# A nanobody meets a fungal BolA-like protein

Our starting design is a nanobody that sits across a helix and a neighboring strand of its target, a fungal BolA-like protein. Its second binding loop and nearby framework cover the helix, while its long third loop pairs with the strand, backbone to backbone. All the structures and binding effects we discuss are computed, and none has been measured.

Here is the target: MLARLRPRSLRFYSTPSPPSGLSNNERALYQKLAKRFSPTALNVQDVSGGCGDFYAIVIASDEFKGLSKIKQHKLVNSALAEEIKSMHGLQLQTMLPGGK

And here is the starting nanobody: QVQLVESGGGLVQPGGSLRLSCAASGFTFSKYTMNWVRQPPGKGLEWVSDINADGSEKTYADSVEGRFTIIRDNDKKMVYLQMTSLKTEDTAVYYCARGADQDDDIFTFNYDNYEGQGTQVTVSS

Folding the sequences together gives this model.
């Protein structure tokens, strides 16, 4: 971080701002994940041509520290359990901040 | 080509037990995470359980944790789902699904990835 500003224990975590151009469904997913995981990187993309049936998600979060990949995936699947019911598919990549 | 064949379903009363089997062929089974998913009547797919490639780690949906156990046998290329304390809400067609290649670290839950017909579990008093 160029200006980490010493994470002086007082620095509040903020959710990343949603990128412009997200559909309503993409924005809803984005905001839910941003709130739950306070990610350092988050991308949500409807890859079904706008039908809302298939999403590709990349998420980096300190919440994943110390967890194996299968457990990281479970945390996200649990957070999205209701949304998954209306999907036909999900590609999910989880990672620690700054890489894998 | 990838084939996954589920079996072991049936009619059972609440509180009962069943063991589902999934026979895999057409891929290097031991390199992949494997999943169980289910589709209750008239509803969308639900993820049930996941097991990593060597079987050392397992995860479960909250609704089945403590009641279901996922098991794999890499020598026989089999995945099992041992179900106990069954409830009427467990009624569904159950499918096994190939998950992530262990090296890719990508979870995939994909309706289009099903190769089998699934196996019907009916829990009814």
């Amino acid at each position: 971080m160029l200006a980490r500003l010493r994470p002086r224990s007082l620095r509040f975590y903020s959710t990343p701002s949603p990128p412009s151009g997200l559909s309503n469904n993409e924005r809803a997913l984005y905001q839910k994940l941003a709130k739950r995981f306070s990610p350092t990187a988050l991308n949500v993309q409807d890859v079904s041509g706008g039908c809302g049936d298939f999403y590709a998600i990349v998420i980096a979060s300190d919440e994943f520290k110390g967890l194996s990949k299968i457990k990281q995936h479970k945390l996200v699947n649990s957070a999205l359990a209701e949304e998954i019911k209306s999907m036909h598919g999900l590609q999910l990549q989880t990672m620690l901040p700054g890489g894998k | 080509q990838v084939q996954l064949v589920e079996s072991g379903g049936g009619l059972v009363q609440p509180g009962g037990s069943l063991r589902l089997s999934c026979a895999a062929s057409g891929f290097t089974f031991s390199k992949y995470t494997m999943n169980w998913v289910r589709q209750p009547p008239g509803k969308g797919l639900e993820w049930v359980s996941d097991i990593n490639a060597d079987g050392s780690e397992k995860t479960y949906a909250d609704s089945v944790e403590g009641r279901f156990t996922i098991i794999r046998d890499n020598d026989k290329k089999m995945v099992y789902l041992q179900m106990t304390s069954l409830k009427t809400e467990d009624t569904a067609v159950y499918y096994c699904a190939r998950g992530a290649d262990q090296d890719d670290d990508i979870f995939t839950f994909n309706y289009d990835n099903y190769e089998g017909q699934g196996t019907q579990v009916t829990v009814s008093s």

We number each chain sequentially, without an antibody numbering scheme, and residues belong to the nanobody unless I call them the target's. At the helix, D50, E57 and T59 gather around target I70, while D62 and E65 form salt bridges with target K74. In the long loop, F107, F109 and Y111 make backbone hydrogen bonds with target L92, L90 and H88, respectively.

## 1. T59Y and F109T

Our first candidate enlarges T59, which rests against target I70, K71 and K74, to tyrosine. It also shrinks F109, which touches target I84, to threonine.

Predicted affinity is lower, so we keep the starting design. The model cannot place this candidate reliably. Tyrosine may crowd the helix, or threonine may cover too little hydrophobic surface, but we cannot separate the two.

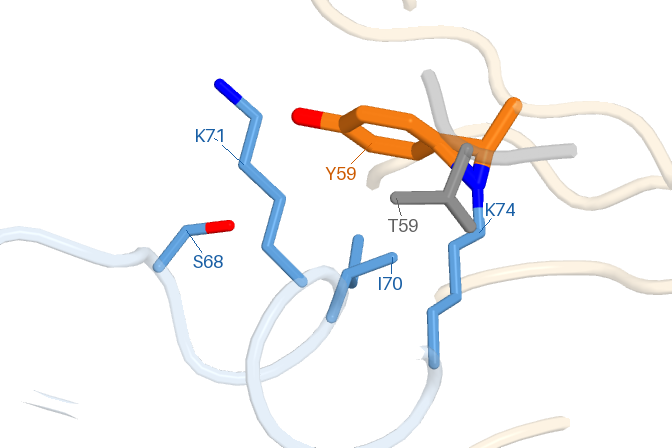
T59Y beside target S68, I70, K71 and K74, with the old side chain gray, the new one orange and target residues blue. Here and below, any dashes link polar atoms that lie close in one sampled model; the description keeps to bonds found in a majority of the models.

## 2. D50F, I51S and T59W

All three changes surround target I70. D50 lies against it, I51 only grazes it, and T59 touches it along with the two lysines.

By the model, this candidate is less likely to bind than the start, and its position on the target is uncertain. Aromatic rings often suit an isoleucine, but phenylalanine and tryptophan together may need more room than this surface offers.

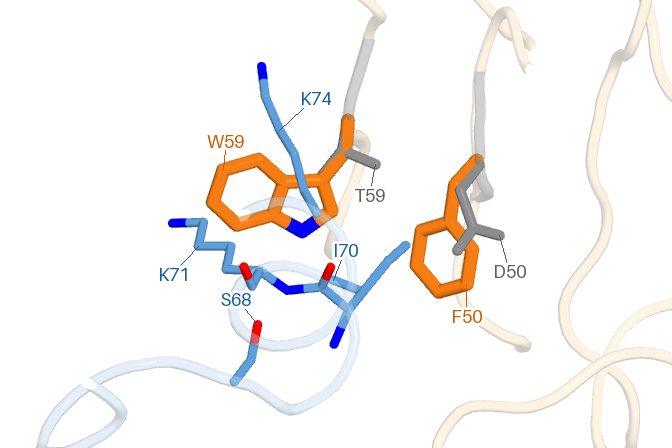
T59W and D50F, overlaid on the earlier design's pose, with target S68, I70, K71 and K74.

## 3. E57H, F107Y and Y111L

E57 hydrogen-bonds to target S68 and touches target I70. F107 nestles among target H73, N77 and L92, and Y111 leans on target H88. They become histidine, tyrosine and leucine.

The result is lower predicted affinity, and the start remains our best design so far. With no dependable structure, we can only suspect the loss of an acid near the lysine-rich helix, or a hydroxyl that fits poorly at 107.

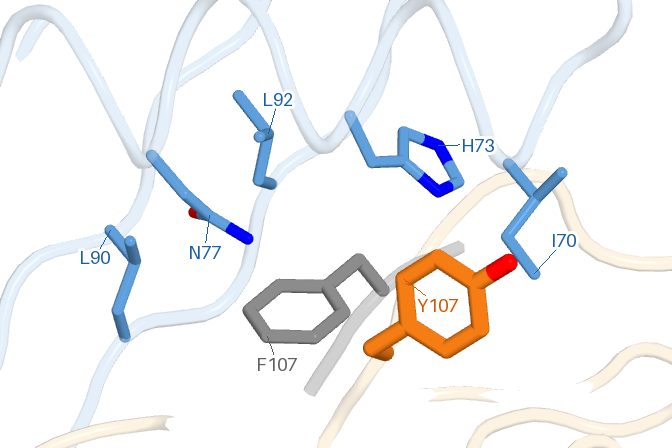
F107Y, overlaid on the earlier design's pose, with target I70, H73, N77, L90 and L92.

## 4. E57D and Y111F

Here we shorten the acid beside target S68 and I70 by one carbon, and remove the hydroxyl from the ring that leans on target H88.

Predicted affinity is higher, and we carry both changes forward. D57 keeps the old contacts and adds a salt bridge with target K71. F111 retains its backbone bond to target H88, while D112 takes over the packing there. The shorter acid plausibly positions its charge better, though Y111F may contribute too.

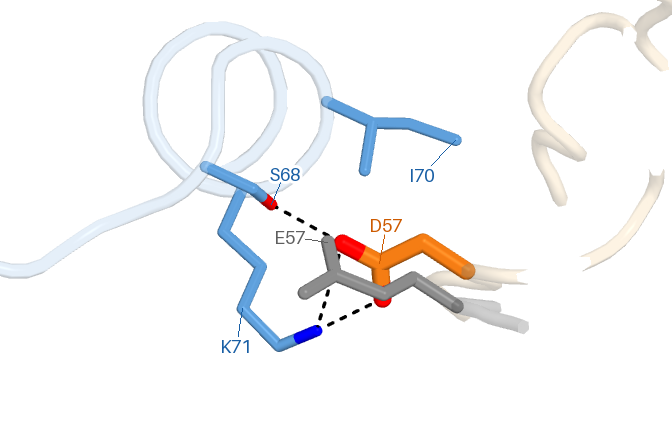
E57D with target S68, I70 and K71.

## 5. D105G, F107R and D112T

Now we turn to the long loop. D105 touches target K69, F107 sits against target H73, N77, L90 and L92, and D112 meets target H88.

The model finds this candidate far less likely to bind than candidate 4, and gives it no trustworthy placement. Arginine probably suits the leucines poorly. Glycine may also loosen the loop, and the combined changes add positive charge near a lysine-rich surface.

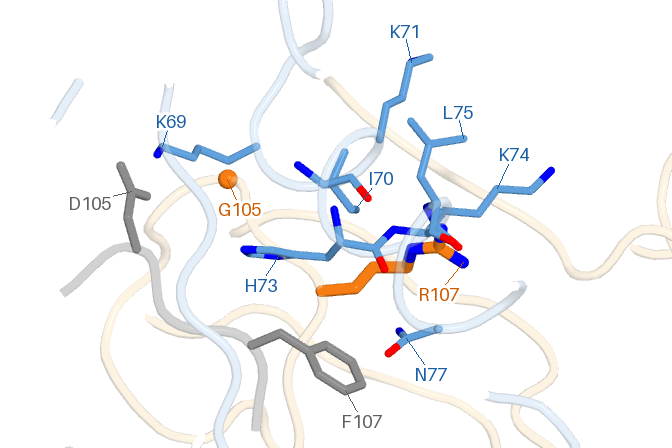
F107R and D105G, overlaid on the earlier design's pose, with target K69, I70, K71, H73, K74, L75 and N77.

## 6. D57S and T108D

Serine replaces D57, the partner of target S68, I70 and K71. Aspartate replaces T108, which just brushes target L90 and Q91.

Predicted affinity falls sharply, so candidate 4 stays. No clear binding arrangement emerges. Serine cannot form the salt bridge, and a new charge beside the paired strand may be costly to pull out of water. Either could account for the fall.

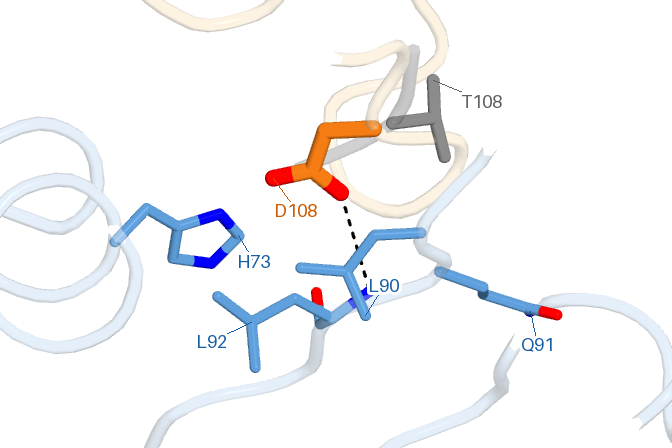
T108D with target H73, L90, Q91 and L92.

## 7. N52W and D112S

N52, scarcely in reach of target I70, grows into tryptophan. D112, lying against target H88, becomes serine.

This pair is less likely to bind than candidate 4, according to the model. Tryptophan only skims target K69 and I70, and serine makes faint contact with target F54 and H88. We seem to give up useful packing and get little for the added bulk.

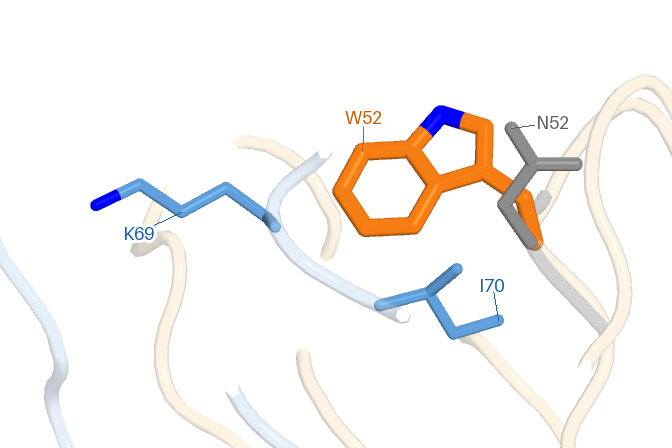
N52W with target K69 and I70.

## 8. F109Y and Y114M

We add a hydroxyl to F109, which in candidate 4 touches target I84, G89 and L90. Y114, with no lasting target contact, becomes methionine.

Predicted affinity goes down, and we keep neither change. Y109 holds the backbone bond to target L90 but loses its packing. F107 slips off target N77 and L92, and N110 leaves target F54, although contacts appear elsewhere with target M87, G89 and Q93. Perhaps the hydroxyl unsettles the loop at this hydrophobic patch.

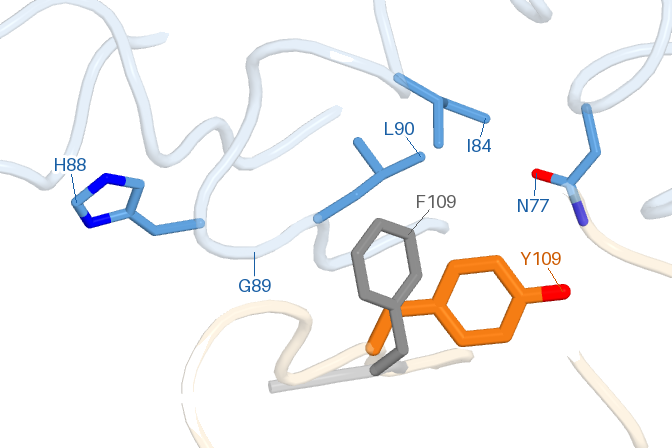
F109Y with target N77, I84, H88, G89 and L90.

## 9. A100S and F109I

This time the ring against target I84, G89 and L90 gives way to isoleucine. A100, which makes no consistent target contact, becomes serine.

By the model, binding is more likely, making this the best design so far. I109 keeps the backbone bond to target L90 without the ring's packing. Meanwhile F111 reaches target I84, and W47 meets target N77. A smaller hydrophobic residue may let its neighbor settle in, though S100 could also influence the loop's shape.

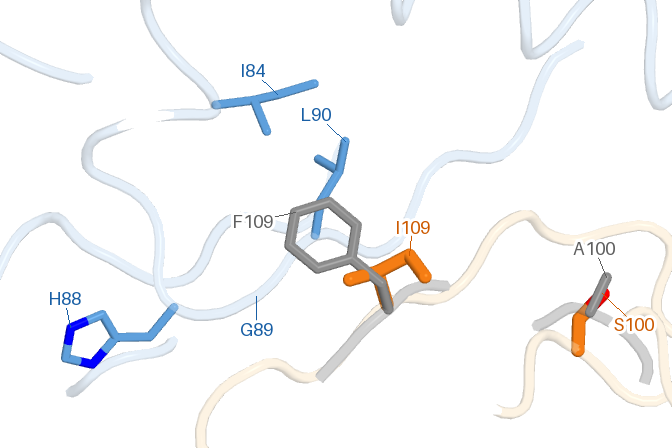
F109I and A100S with target I84, H88, G89 and L90.

## 10. T33Y, D57E and D112I

T33, which has no regular partner on the target, becomes tyrosine. D57, bridged to target K71, returns to glutamate. D112, now touching and hydrogen-bonding to target H88, becomes isoleucine.

Against candidate 9, predicted affinity is lower. Y33 reaches target I70, and I112 and L45 gain backbone bonds with target H88 and K85, respectively. But the salt bridge at 57 disappears, D105 leaves target K69, and F107 loses target N77 and L90. Those losses apparently outweigh the gains.

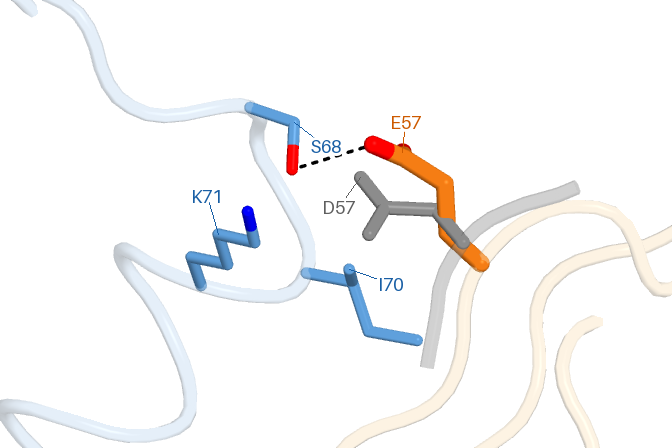
D57E with target S68, I70 and K71.

## 11. T33Y and D57E

Starting again from candidate 9, we leave D112 alone and change just the unengaged T33 and the salt-bridging D57.

The model again makes binding less likely. Y33 touches target I70, while E57 keeps target S68 and I70 but misses the bridge to target K71. The long loop also trades some contacts. So the decline does not require D112I. Alongside candidate 4, this suggests that the acid's length matters, although neither comparison changes it alone.

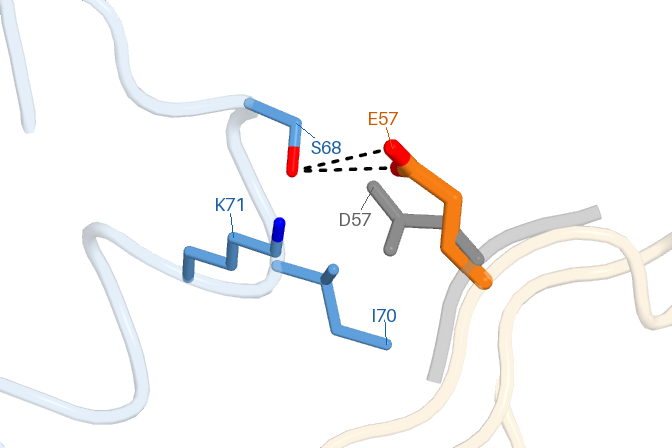
D57E in this candidate, beside target S68, I70 and K71.

## 12. D57R and I109V

We reverse the charge at D57, opposite target K71, and trim a carbon from I109, whose backbone bonds to target L90.

Predicted affinity is far below that of candidate 9, and the model settles on no reliable complex. Repulsion between arginine and the target's lysines is the natural suspect, though valine may share the responsibility.

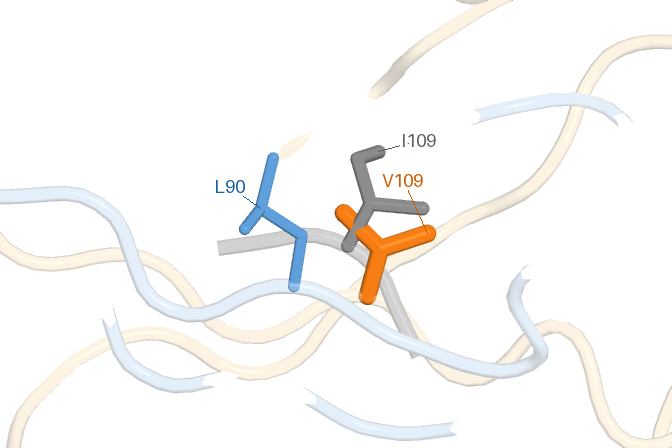
I109V with target L90.

## 13. Q102D, I106G and F107S

Q102 has no persistent target contact, I106 rests on target Q93, and F107 lies against target H73, N77, L90 and L92. All three get smaller side chains.

Binding becomes much less likely in the model, so we stay with candidate 9. There is no convincing structure to inspect, but glycine and serine probably strip away hydrophobic packing and leave the loop more flexible.

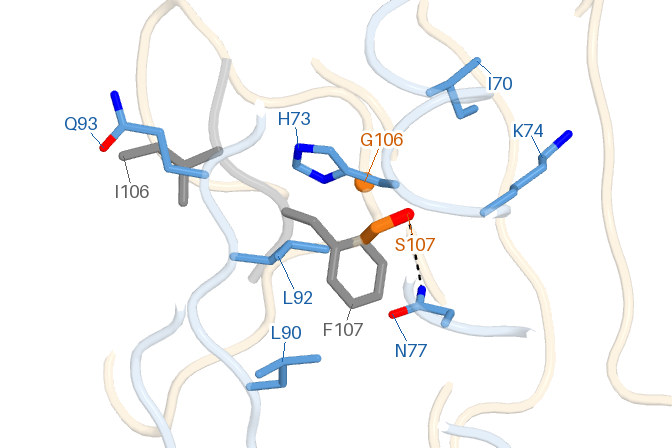
F107S and I106G with target I70, H73, K74, N77, L90, L92 and Q93.

## 14. T33Y, D112I and N113A

We revisit T33Y and D112I, now keeping D57 and adding N113A. Of the three old residues, only D112 steadily engages the target, at its H88.

Predicted affinity rises above that of candidate 9, and all three changes go forward. The nanobody shifts its position. Y33 touches target I70, I112 meets target F54, and A113 and L45 pack and form backbone bonds with target H88 and K85, respectively.

The strand pairing changes too: T108 now bonds to target L92, and N110 and F111 to target L90. Residues 105 to 107 give up packing on target K69, Q93 and H73. The benefit may come from this new alignment with the D57 salt bridge intact, but no single change can claim it.

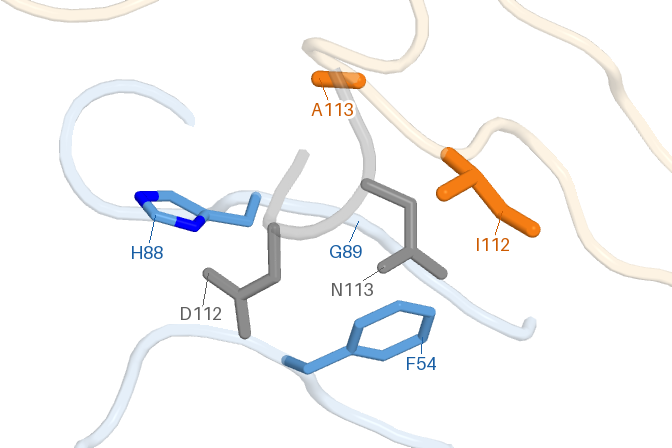
D112I and N113A, with the old binder overlaid on the new pose, beside target F54, H88 and G89.

## 15. I109F, N110Y and F111Y

I109 now touches target Q91. N110 hydrogen-bonds to target N77 and lies against target L90 and L92, while F111 covers target I84, G89 and L90. The changes put three aromatic rings in a row.

This candidate has much lower predicted affinity than candidate 14. The nanobody shifts again, restoring the starting backbone pairing of 107, 109 and 111. F109 meets target H73, N77 and L90, Y110 moves to target F54, and Y111 hydrogen-bonds to target N77. L45 and I112 lose their packing on target K85 and F54. The rings may be incompatible with the newer alignment.

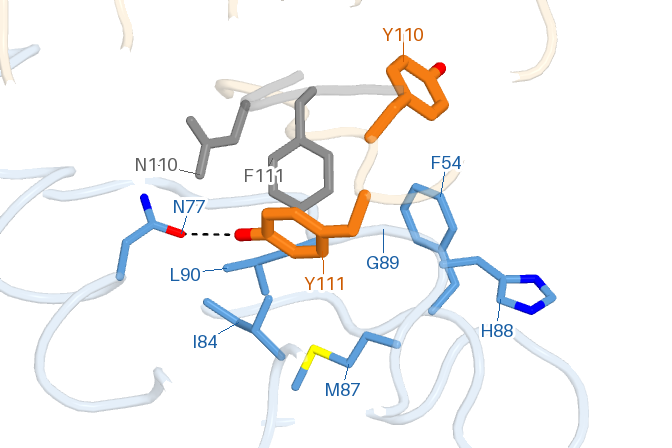
F111Y and N110Y, with the old binder overlaid on the new pose, beside target F54, N77, I84, M87, H88, G89 and L90.

## 16. N52A, T59D and N110L

N52 hardly reaches target I70, T59 lies against target I70, K71 and K74, and N110 bonds to target N77 and L90. They become alanine, aspartate and leucine.

Compared with candidate 14, the model considers this one far less likely to bind, and cannot position it with confidence. Leucine cannot supply asparagine's side-chain hydrogen bond, and aspartate may pack poorly on target I70 despite the lysines nearby.

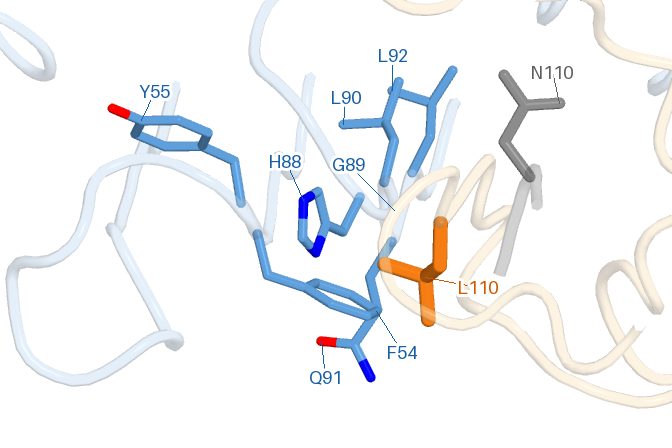
N110L, overlaid on the earlier design's pose, with target F54, Y55, H88, G89, L90, Q91 and L92.

## What this target wants

The best design overall is candidate 14, carrying T33Y, E57D, A100S, F109I, Y111F, D112I and N113A. Its predicted affinity is far higher than the start's, and its modelled interface is moderately confident.

Here is its sequence: QVQLVESGGGLVQPGGSLRLSCAASGFTFSKYYMNWVRQPPGKGLEWVSDINADGSDKTYADSVEGRFTIIRDNDKKMVYLQMTSLKTEDTAVYYCARGSDQDDDIFTINFIAYEGQGTQVTVSS

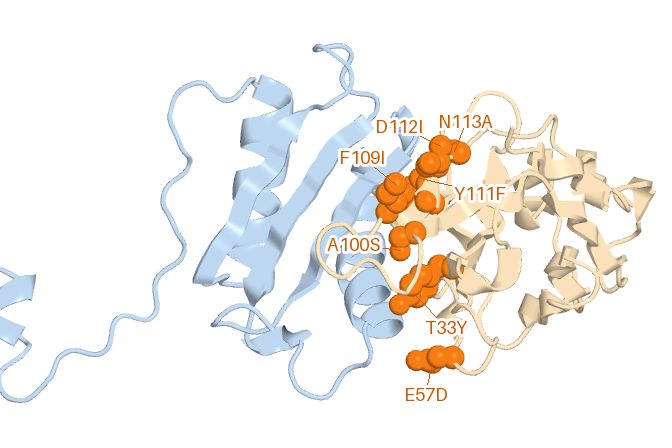
The final complex, with the target pale blue, the nanobody pale orange and side chains that differ from the start as orange spheres.

At the helix, the predictions favor well-placed acids: a short aspartate at 57 for target K71, with D62 and E65 facing target K74. A compact threonine at 59 joins Y33 and D50 around target I70.

Along the strand, they favor backbone pairing supported by a mix of side chains. Polar N110 serves target N77, hydrophobic F111 and I112 cover target I84 and F54, and small A113 sits against target H88. Isoleucine at 109 accompanies this arrangement.

Because the changes come in groups, the warnings are inferences. The predictions disfavor candidates with a neutral or positive residue at 57, large rings or an acid at 59, or bulky replacements for N110. In the earlier alignment, every candidate replacing F107 also fares worse. Above all, they favor keeping the salt bridges at the helix and the backbone pairing at the strand in place together.